The target is a chalcone isomerase family protein from Bowmanella denitrificans.

Target sequence: MTVKYYLVLISLLFSLSVQASPISDLKLVGQARLSLWVWDIYDSSLYTADGTYQPERFPQVLQIRYLRDIKAQELLETTAEQWQKLGLWSSQSEGWLDQLASLWPDIKRGDTLELEVKPDKTSVFYFNGEELGRIQAPDFADSFLAIWLSENTEYPKVREQLIGRVKT

Starting minibinder sequence: NKEEKKKKLRKLIKLYKIILEVLKEKRIYYREQTEENKGTEEGKKYRSKYWRVKIIEKFFKEDYEELKAELEELQ

All structures and binding effects described here are computed predictions, not experimental measurements.

## Step 1: F59K+E62M+D63E

All three mutations lie in the binder's second helix. F59 rests against target W39, I41, R68 and I70, E62 and D63 form salt bridges with target R68, and D63 also hydrogen-bonds to W39. Predicted affinity decreases sharply, and the starting sequence remains the working design. The variant cannot be placed reliably on the target, so its contacts are unknown. Putting a charge into a largely hydrophobic site while removing a nearby salt bridge is a plausible cause.

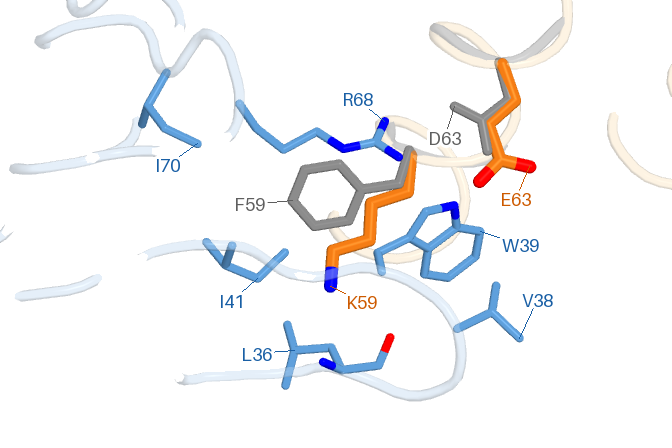
F59K and D63E superimposed on the working design's pose near target W39, I41, R68 and I70, with old side chains gray, new ones orange and target residues blue. Throughout, dashed lines are the polar contacts of just the one model drawn; the text counts only contacts that most of the models share.

## Step 2: K54S+E62S+E66R

Binder K54, E62 and E66 pair with the opposite charges of target E77, R68 and R109, respectively. The variant underperforms in silico by a wide margin and has no dependable pose. Serine cannot replace a salt bridge, and R66 may repel the target's R109.

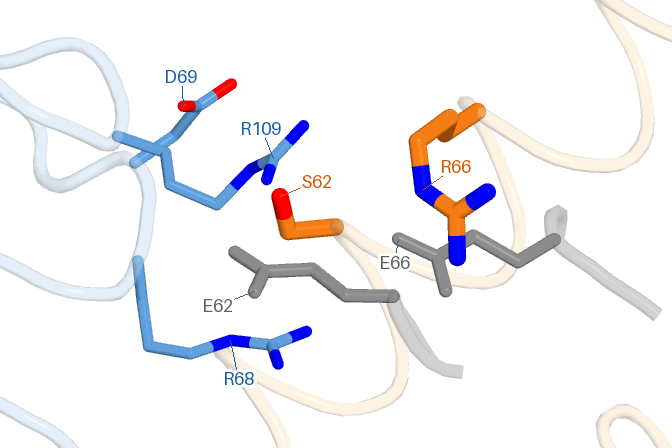
E62S and E66R beside target R68, D69 and R109.

## Step 3: K54N+F59L+E66R

These mutations replace the binder's partners for target E77 and R109, along with the ring lying against target W39 and I70. Predicted affinity is lower, and the binding mode is uncertain. Leucine preserves hydrophobicity, but its smaller surface and the disrupted charge pairs could all contribute.

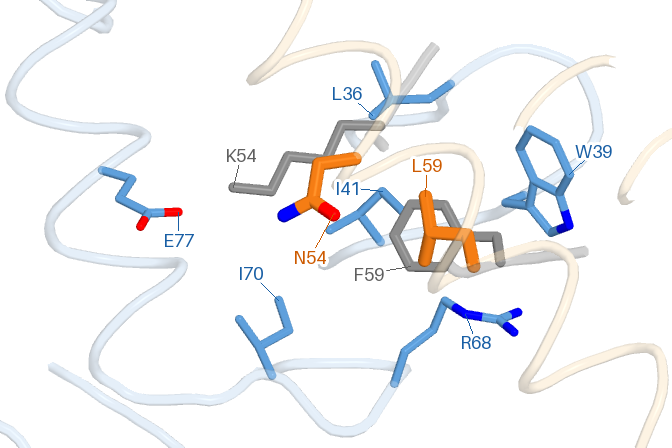
F59L and K54N with target W39, I41, R68, I70 and E77.

## Step 4: S48E+F60M+D63M

Binder S48 only grazes target K85, F60 lies against target W37 and W39, and D63 links to W39 and R68. A large decrease in predicted affinity follows, with no clear docking geometry. Methionine cannot reproduce aspartate's polar bonds, and E48 may be repelled by target E81, although neither effect is isolated.

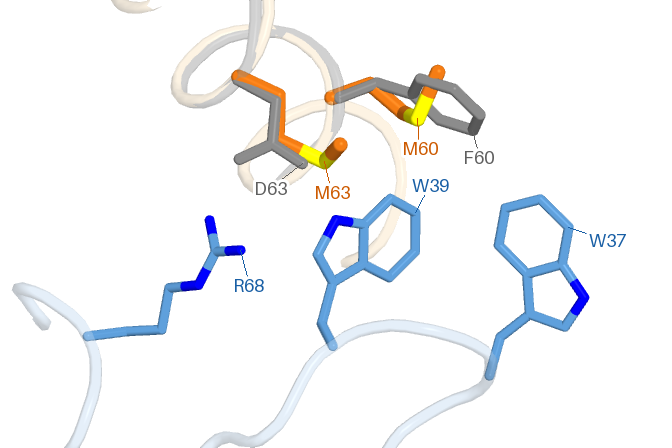
D63M and F60M overlaid on the working design's pose beside target W37, W39 and R68.

## Step 5: F59K+E62L+E66K

This step alters the binder's ring at the target's hydrophobic patch and the acids paired with target R68 and R109. Predicted affinity is much lower, and the complex is poorly defined. Exchanging two acids and a ring for two lysines and a leucine probably leaves too much positive charge facing those arginines.

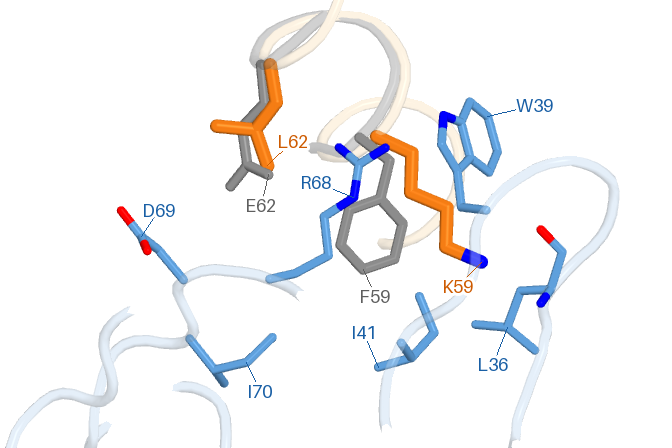
F59K and E62L overlaid on the working design's pose near target W39, I41, R68 and I70.

## Step 6: R47T+S48A+F59L

Binder R47 forms a salt bridge with target E81 and a hydrogen bond with Q84. S48 sits at the edge of target K85, and F59 occupies the patch around target I41. The variant strongly underperforms in silico, and its placement is unreliable. Shrinking all three side chains may loosen separate parts of the interface at once.

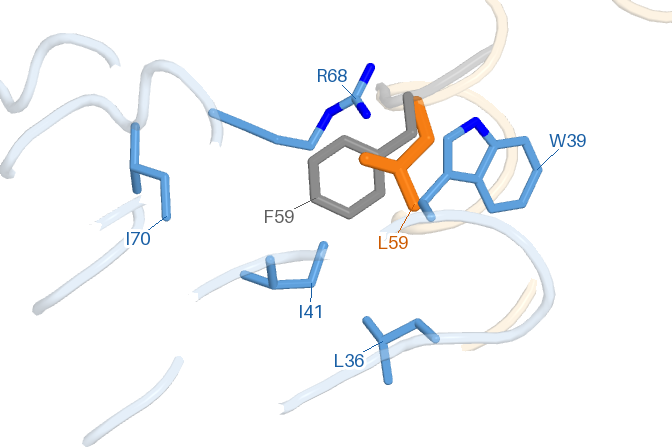
F59L among target L36, W39, I41, R68 and I70.

## Step 7: S48M+F59L+E62D

Binder S48 scarcely reaches the target, whereas F59 and E62 both engage target R68, by packing and by charge. Predicted affinity decreases, with no trustworthy pose. Aspartate keeps the negative charge but may be too short for the salt bridge, and leucine may fill the patch less well.

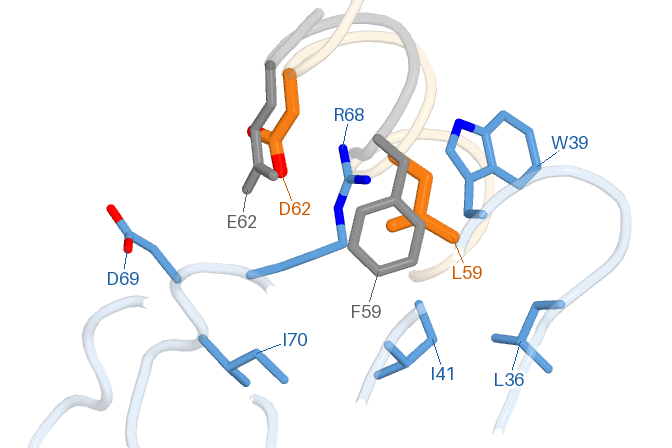
F59L and E62D near target W39, I41, R68 and I70.

## Step 8: K54W+K58V+E62W

Binder K54 and E62 pair with target E77 and R68. K58 lies along target E74, forms a salt bridge with it and hydrogen-bonds to the backbone of target D69. Predicted affinity is far lower, and no convincing complex emerges. Hydrophobic side chains appear to be poor substitutes along this charged stretch.

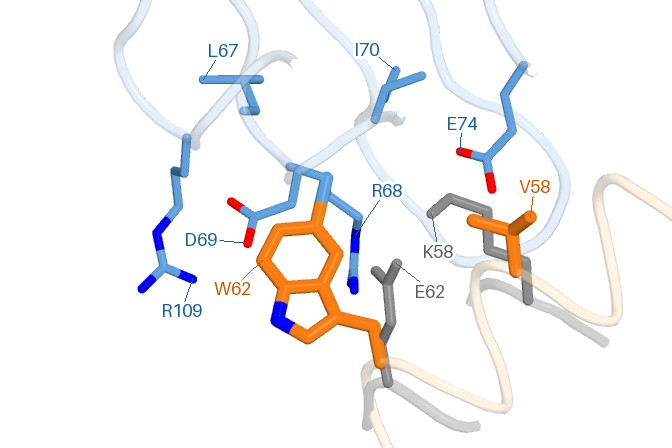
E62W and K58V near target R68, D69, I70 and E74.

## Step 9: S48V+R52Q+F59M

The binder residues replaced are the peripheral S48, the R52 that pairs with target E154, and the F59 that contacts target W39, I41, R68 and I70. This combination underperforms markedly in silico and leaves the pose unresolved. Glutamine lacks the charge to complement E154, while flexible methionine may pack less firmly than a ring.

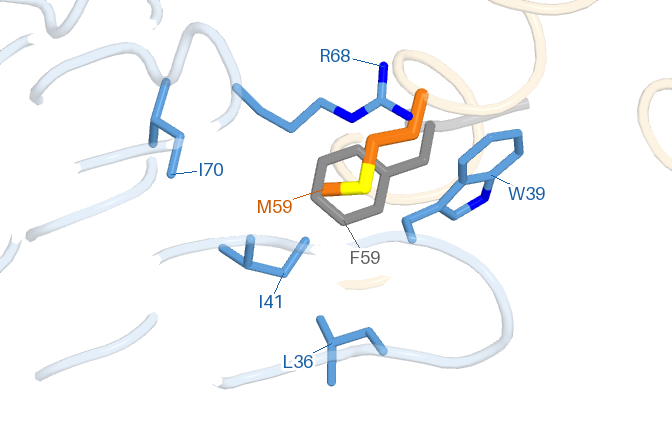
F59M among target L36, W39, I41, R68 and I70.

## Step 10: I55M+F59Y+E62L

Binder I55 brushes target L36, next to the patch holding F59, and E62 pairs with target R68. Predicted affinity decreases steeply, and the variant's position is uncertain. The lost salt bridge is one likely cause, and tyrosine's hydroxyl may also fit the patch poorly.

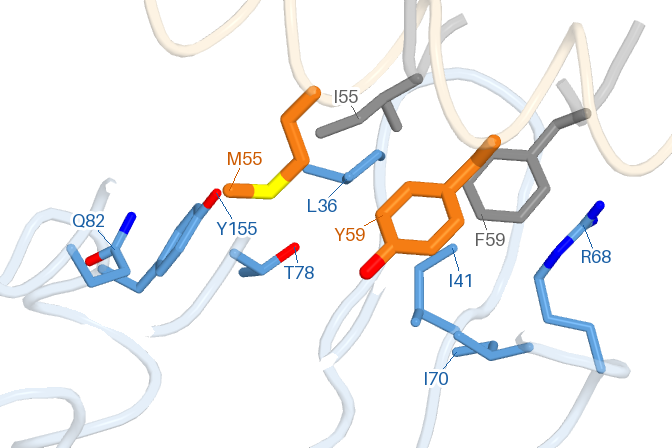
F59Y and I55M with target L36, I41, R68, I70, T78 and Y155.

## Step 11: K54R+K58R+F60M

Binder K54 pairs with target E77, K58 engages target E74 and the D69 backbone, and F60 leans on target W37 and W39. Predicted affinity is much higher, and this variant becomes the working design.

R58 keeps the salt bridge and backbone hydrogen bond and now lies against target K71. M60 still meets both tryptophans, while R54 has no persistent partner. The binder also shifts: its R47 leaves target E81 and Q84 for E77, and its W51 moves from E81 to Q73 and E77. Binder S48 and R52 take over at E81, and I55 settles against target E74.

The gain may come from this new seating, with charge and hydrophobic character preserved, but no single mutation can be credited. Because F60M also appears in step 4, the loss there more likely reflects its accompanying mutations.

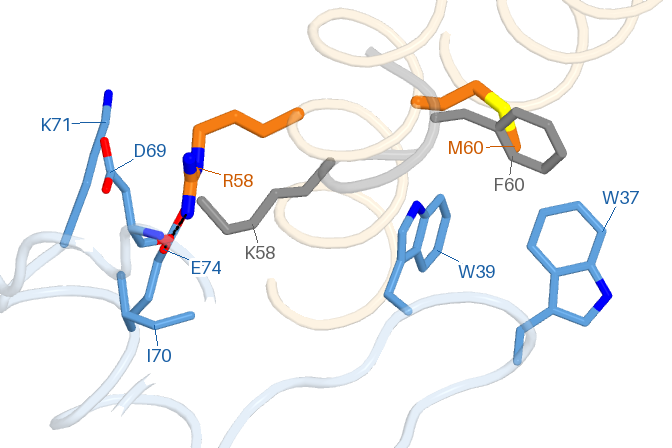
K58R and F60M with target W37, W39, D69, K71 and E74.

## Step 12: R47Y+S48F+F59I

Binder R47 now pairs with target E77, and S48 contacts target E81 and Q84. F59 fills its usual patch and hydrogen-bonds through its backbone to target R68. Predicted affinity is essentially unchanged, and the mutations are not retained.

Y47 lies against and hydrogen-bonds to E77, F48 covers target A80, E81 and Q84, and binder R52 adds packing on E81. I59 keeps W39 and R68 but loses I41, I70 and the backbone bond. New packing may offset these losses, so phenylalanine at 59 is not indispensable in this context.

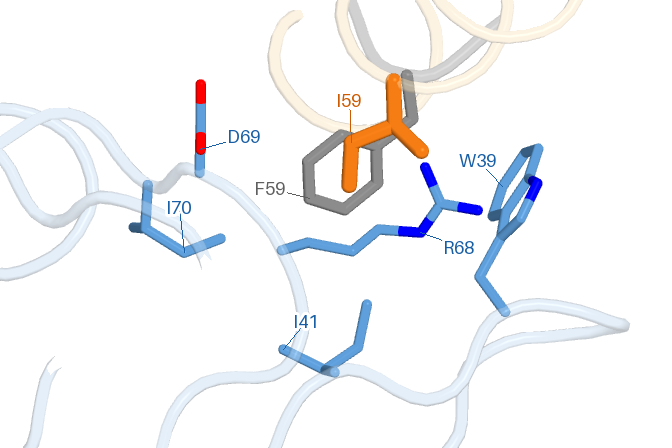
F59I near target W39, I41, R68 and I70.

## Step 13: R52F+R58Q+E62T

Binder R52 bridges target E81 and E154, R58 engages target D69, K71 and E74, and E62 pairs with target R68. The variant falls far below the working design in predicted affinity and lacks a reliable pose. All three replacements are neutral, which probably strips away much of the charge complementarity.

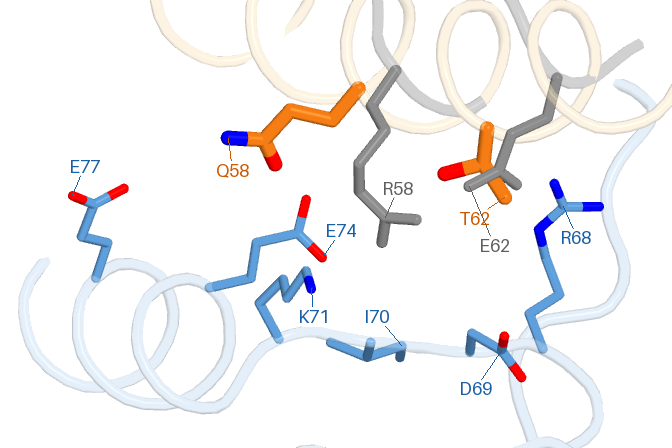
R58Q and E62T near target R68, D69, K71 and E74.

## Step 14: R47K+F59K+D63Y

Binder R47 pairs with target E77, while F59 and D63 both contact target W39 and R68. Predicted affinity decreases greatly, with no well-defined complex. K47 conserves charge, so the likelier causes are lysine in the hydrophobic patch and the loss of an acid beside R68.

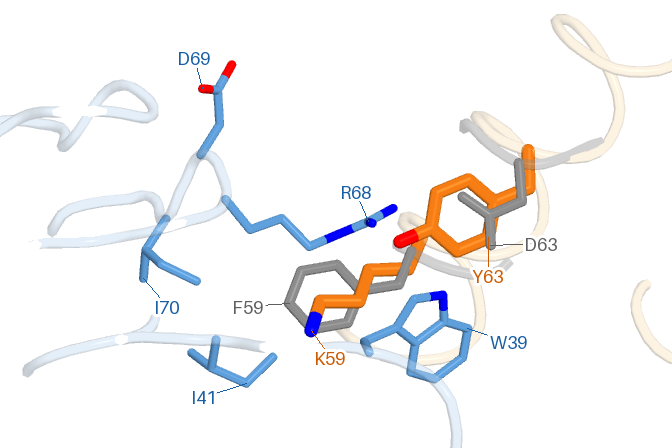
F59K and D63Y superimposed on the working design's pose near target W39, I41, R68 and I70.

## Step 15: K44L+W51L+I56K

Binder K44 lightly touches target Q84 and W89, W51 rests on target Q73 and E77, and I56 meets target W39. The variant outperforms the working design in silico and replaces it.

L51 lies against target E77, T78 and E81, and K56 contacts both L36 and W39. L44 remains marginal, while binder S48 gains hydrogen bonds to target E81 and K85. The smaller leucine may let the helices sit closer, and lysine's long aliphatic stem can cover hydrophobic surface, but their contributions are not separated.

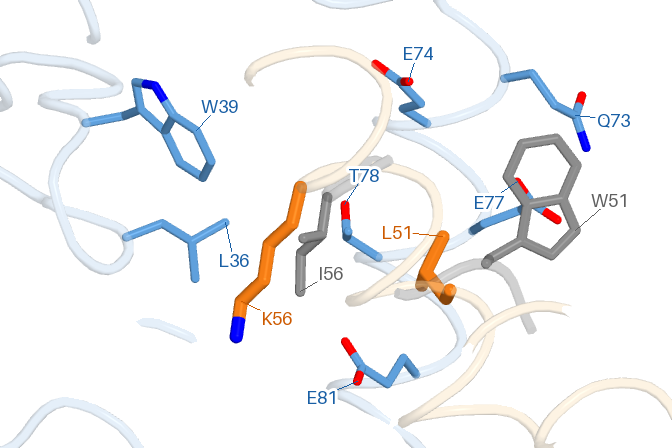
W51L and I56K with target L36, W39, E77, T78 and E81.

## Step 16: K8E+L23F+E73A

Binder K8 and L23 lie in the first helix and E73 near the end of the second, and none has a lasting target contact. Predicted affinity stays about level, so the working design is kept. F23 reaches target W37, apparently without net benefit, and the other two positions remain unengaged.

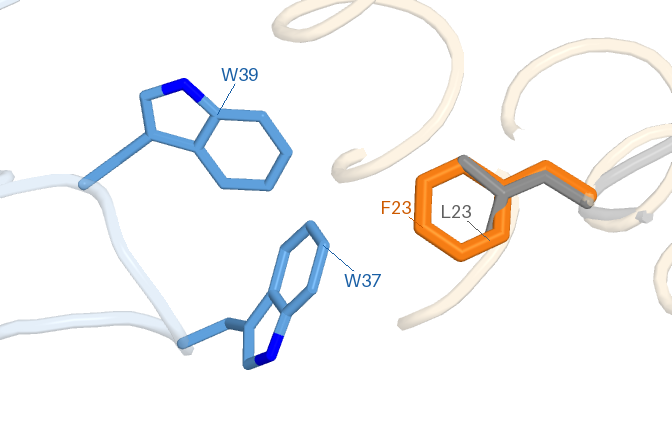
L23F beside target W37 and W39.

## Step 17: L51Q+R58W+E62H

Binder L51 sits against target E77, T78 and E81, R58 bonds to target D69 and E74, and E62 pairs with target R68. The variant underperforms heavily in silico and cannot be positioned with confidence. Tryptophan and histidine are unlikely to replace the salt bridges, and glutamine makes a packing position polar.

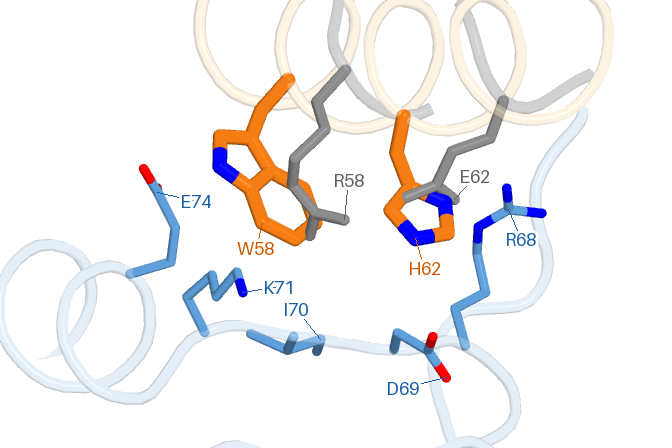
R58W and E62H near target R68, D69, K71 and E74.

## What the target asks of a binder

The best design comes from step 15 and carries K44L+W51L+K54R+I56K+K58R+F60M. Its predicted affinity is far higher than that of the starting sequence, and its interface is modelled with confidence.

Final sequence: NKEEKKKKLRKLIKLYKIILEVLKEKRIYYREQTEENKGTEEGLKYRSKYLRVRIKERFMKEDYEELKAELEELQ

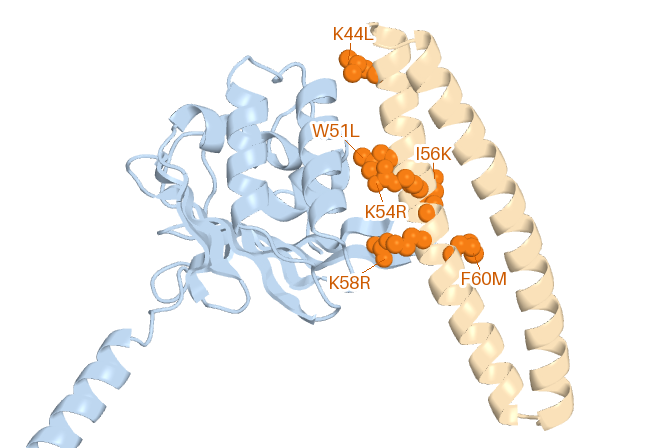
The final complex, with the target pale blue, the binder pale orange and side chains that differ from the start as orange spheres.

The predictions favor a helix that combines hydrophobic packing with matched charges. Binder position 59 suits a hydrophobic side chain, with phenylalanine spanning target W39, I41, R68 and I70. Methionine at 60 and lysine's stem at 56 extend that cover to target W37 and L36. Leucine at 51 and isoleucine at 55 fit against the target helix carrying E74 and E81, where serine at 48 adds hydrogen bonds.

Target R68 is best matched by acids at binder positions 62 and 63. Every variant that replaces either one underperforms in silico, although always alongside other mutations. The target's acids call for positive partners: in the final complex, binder R52 pairs with E81 and E154, R54 with E77, and R58 with E74 as well as the D69 backbone.

The predictions argue against lysine at 59, positive charge at 66 opposite target R109, and neutralizing several salt bridges together. Since every step combines mutations, these preferences describe patterns across designs more securely than the effect of any one residue.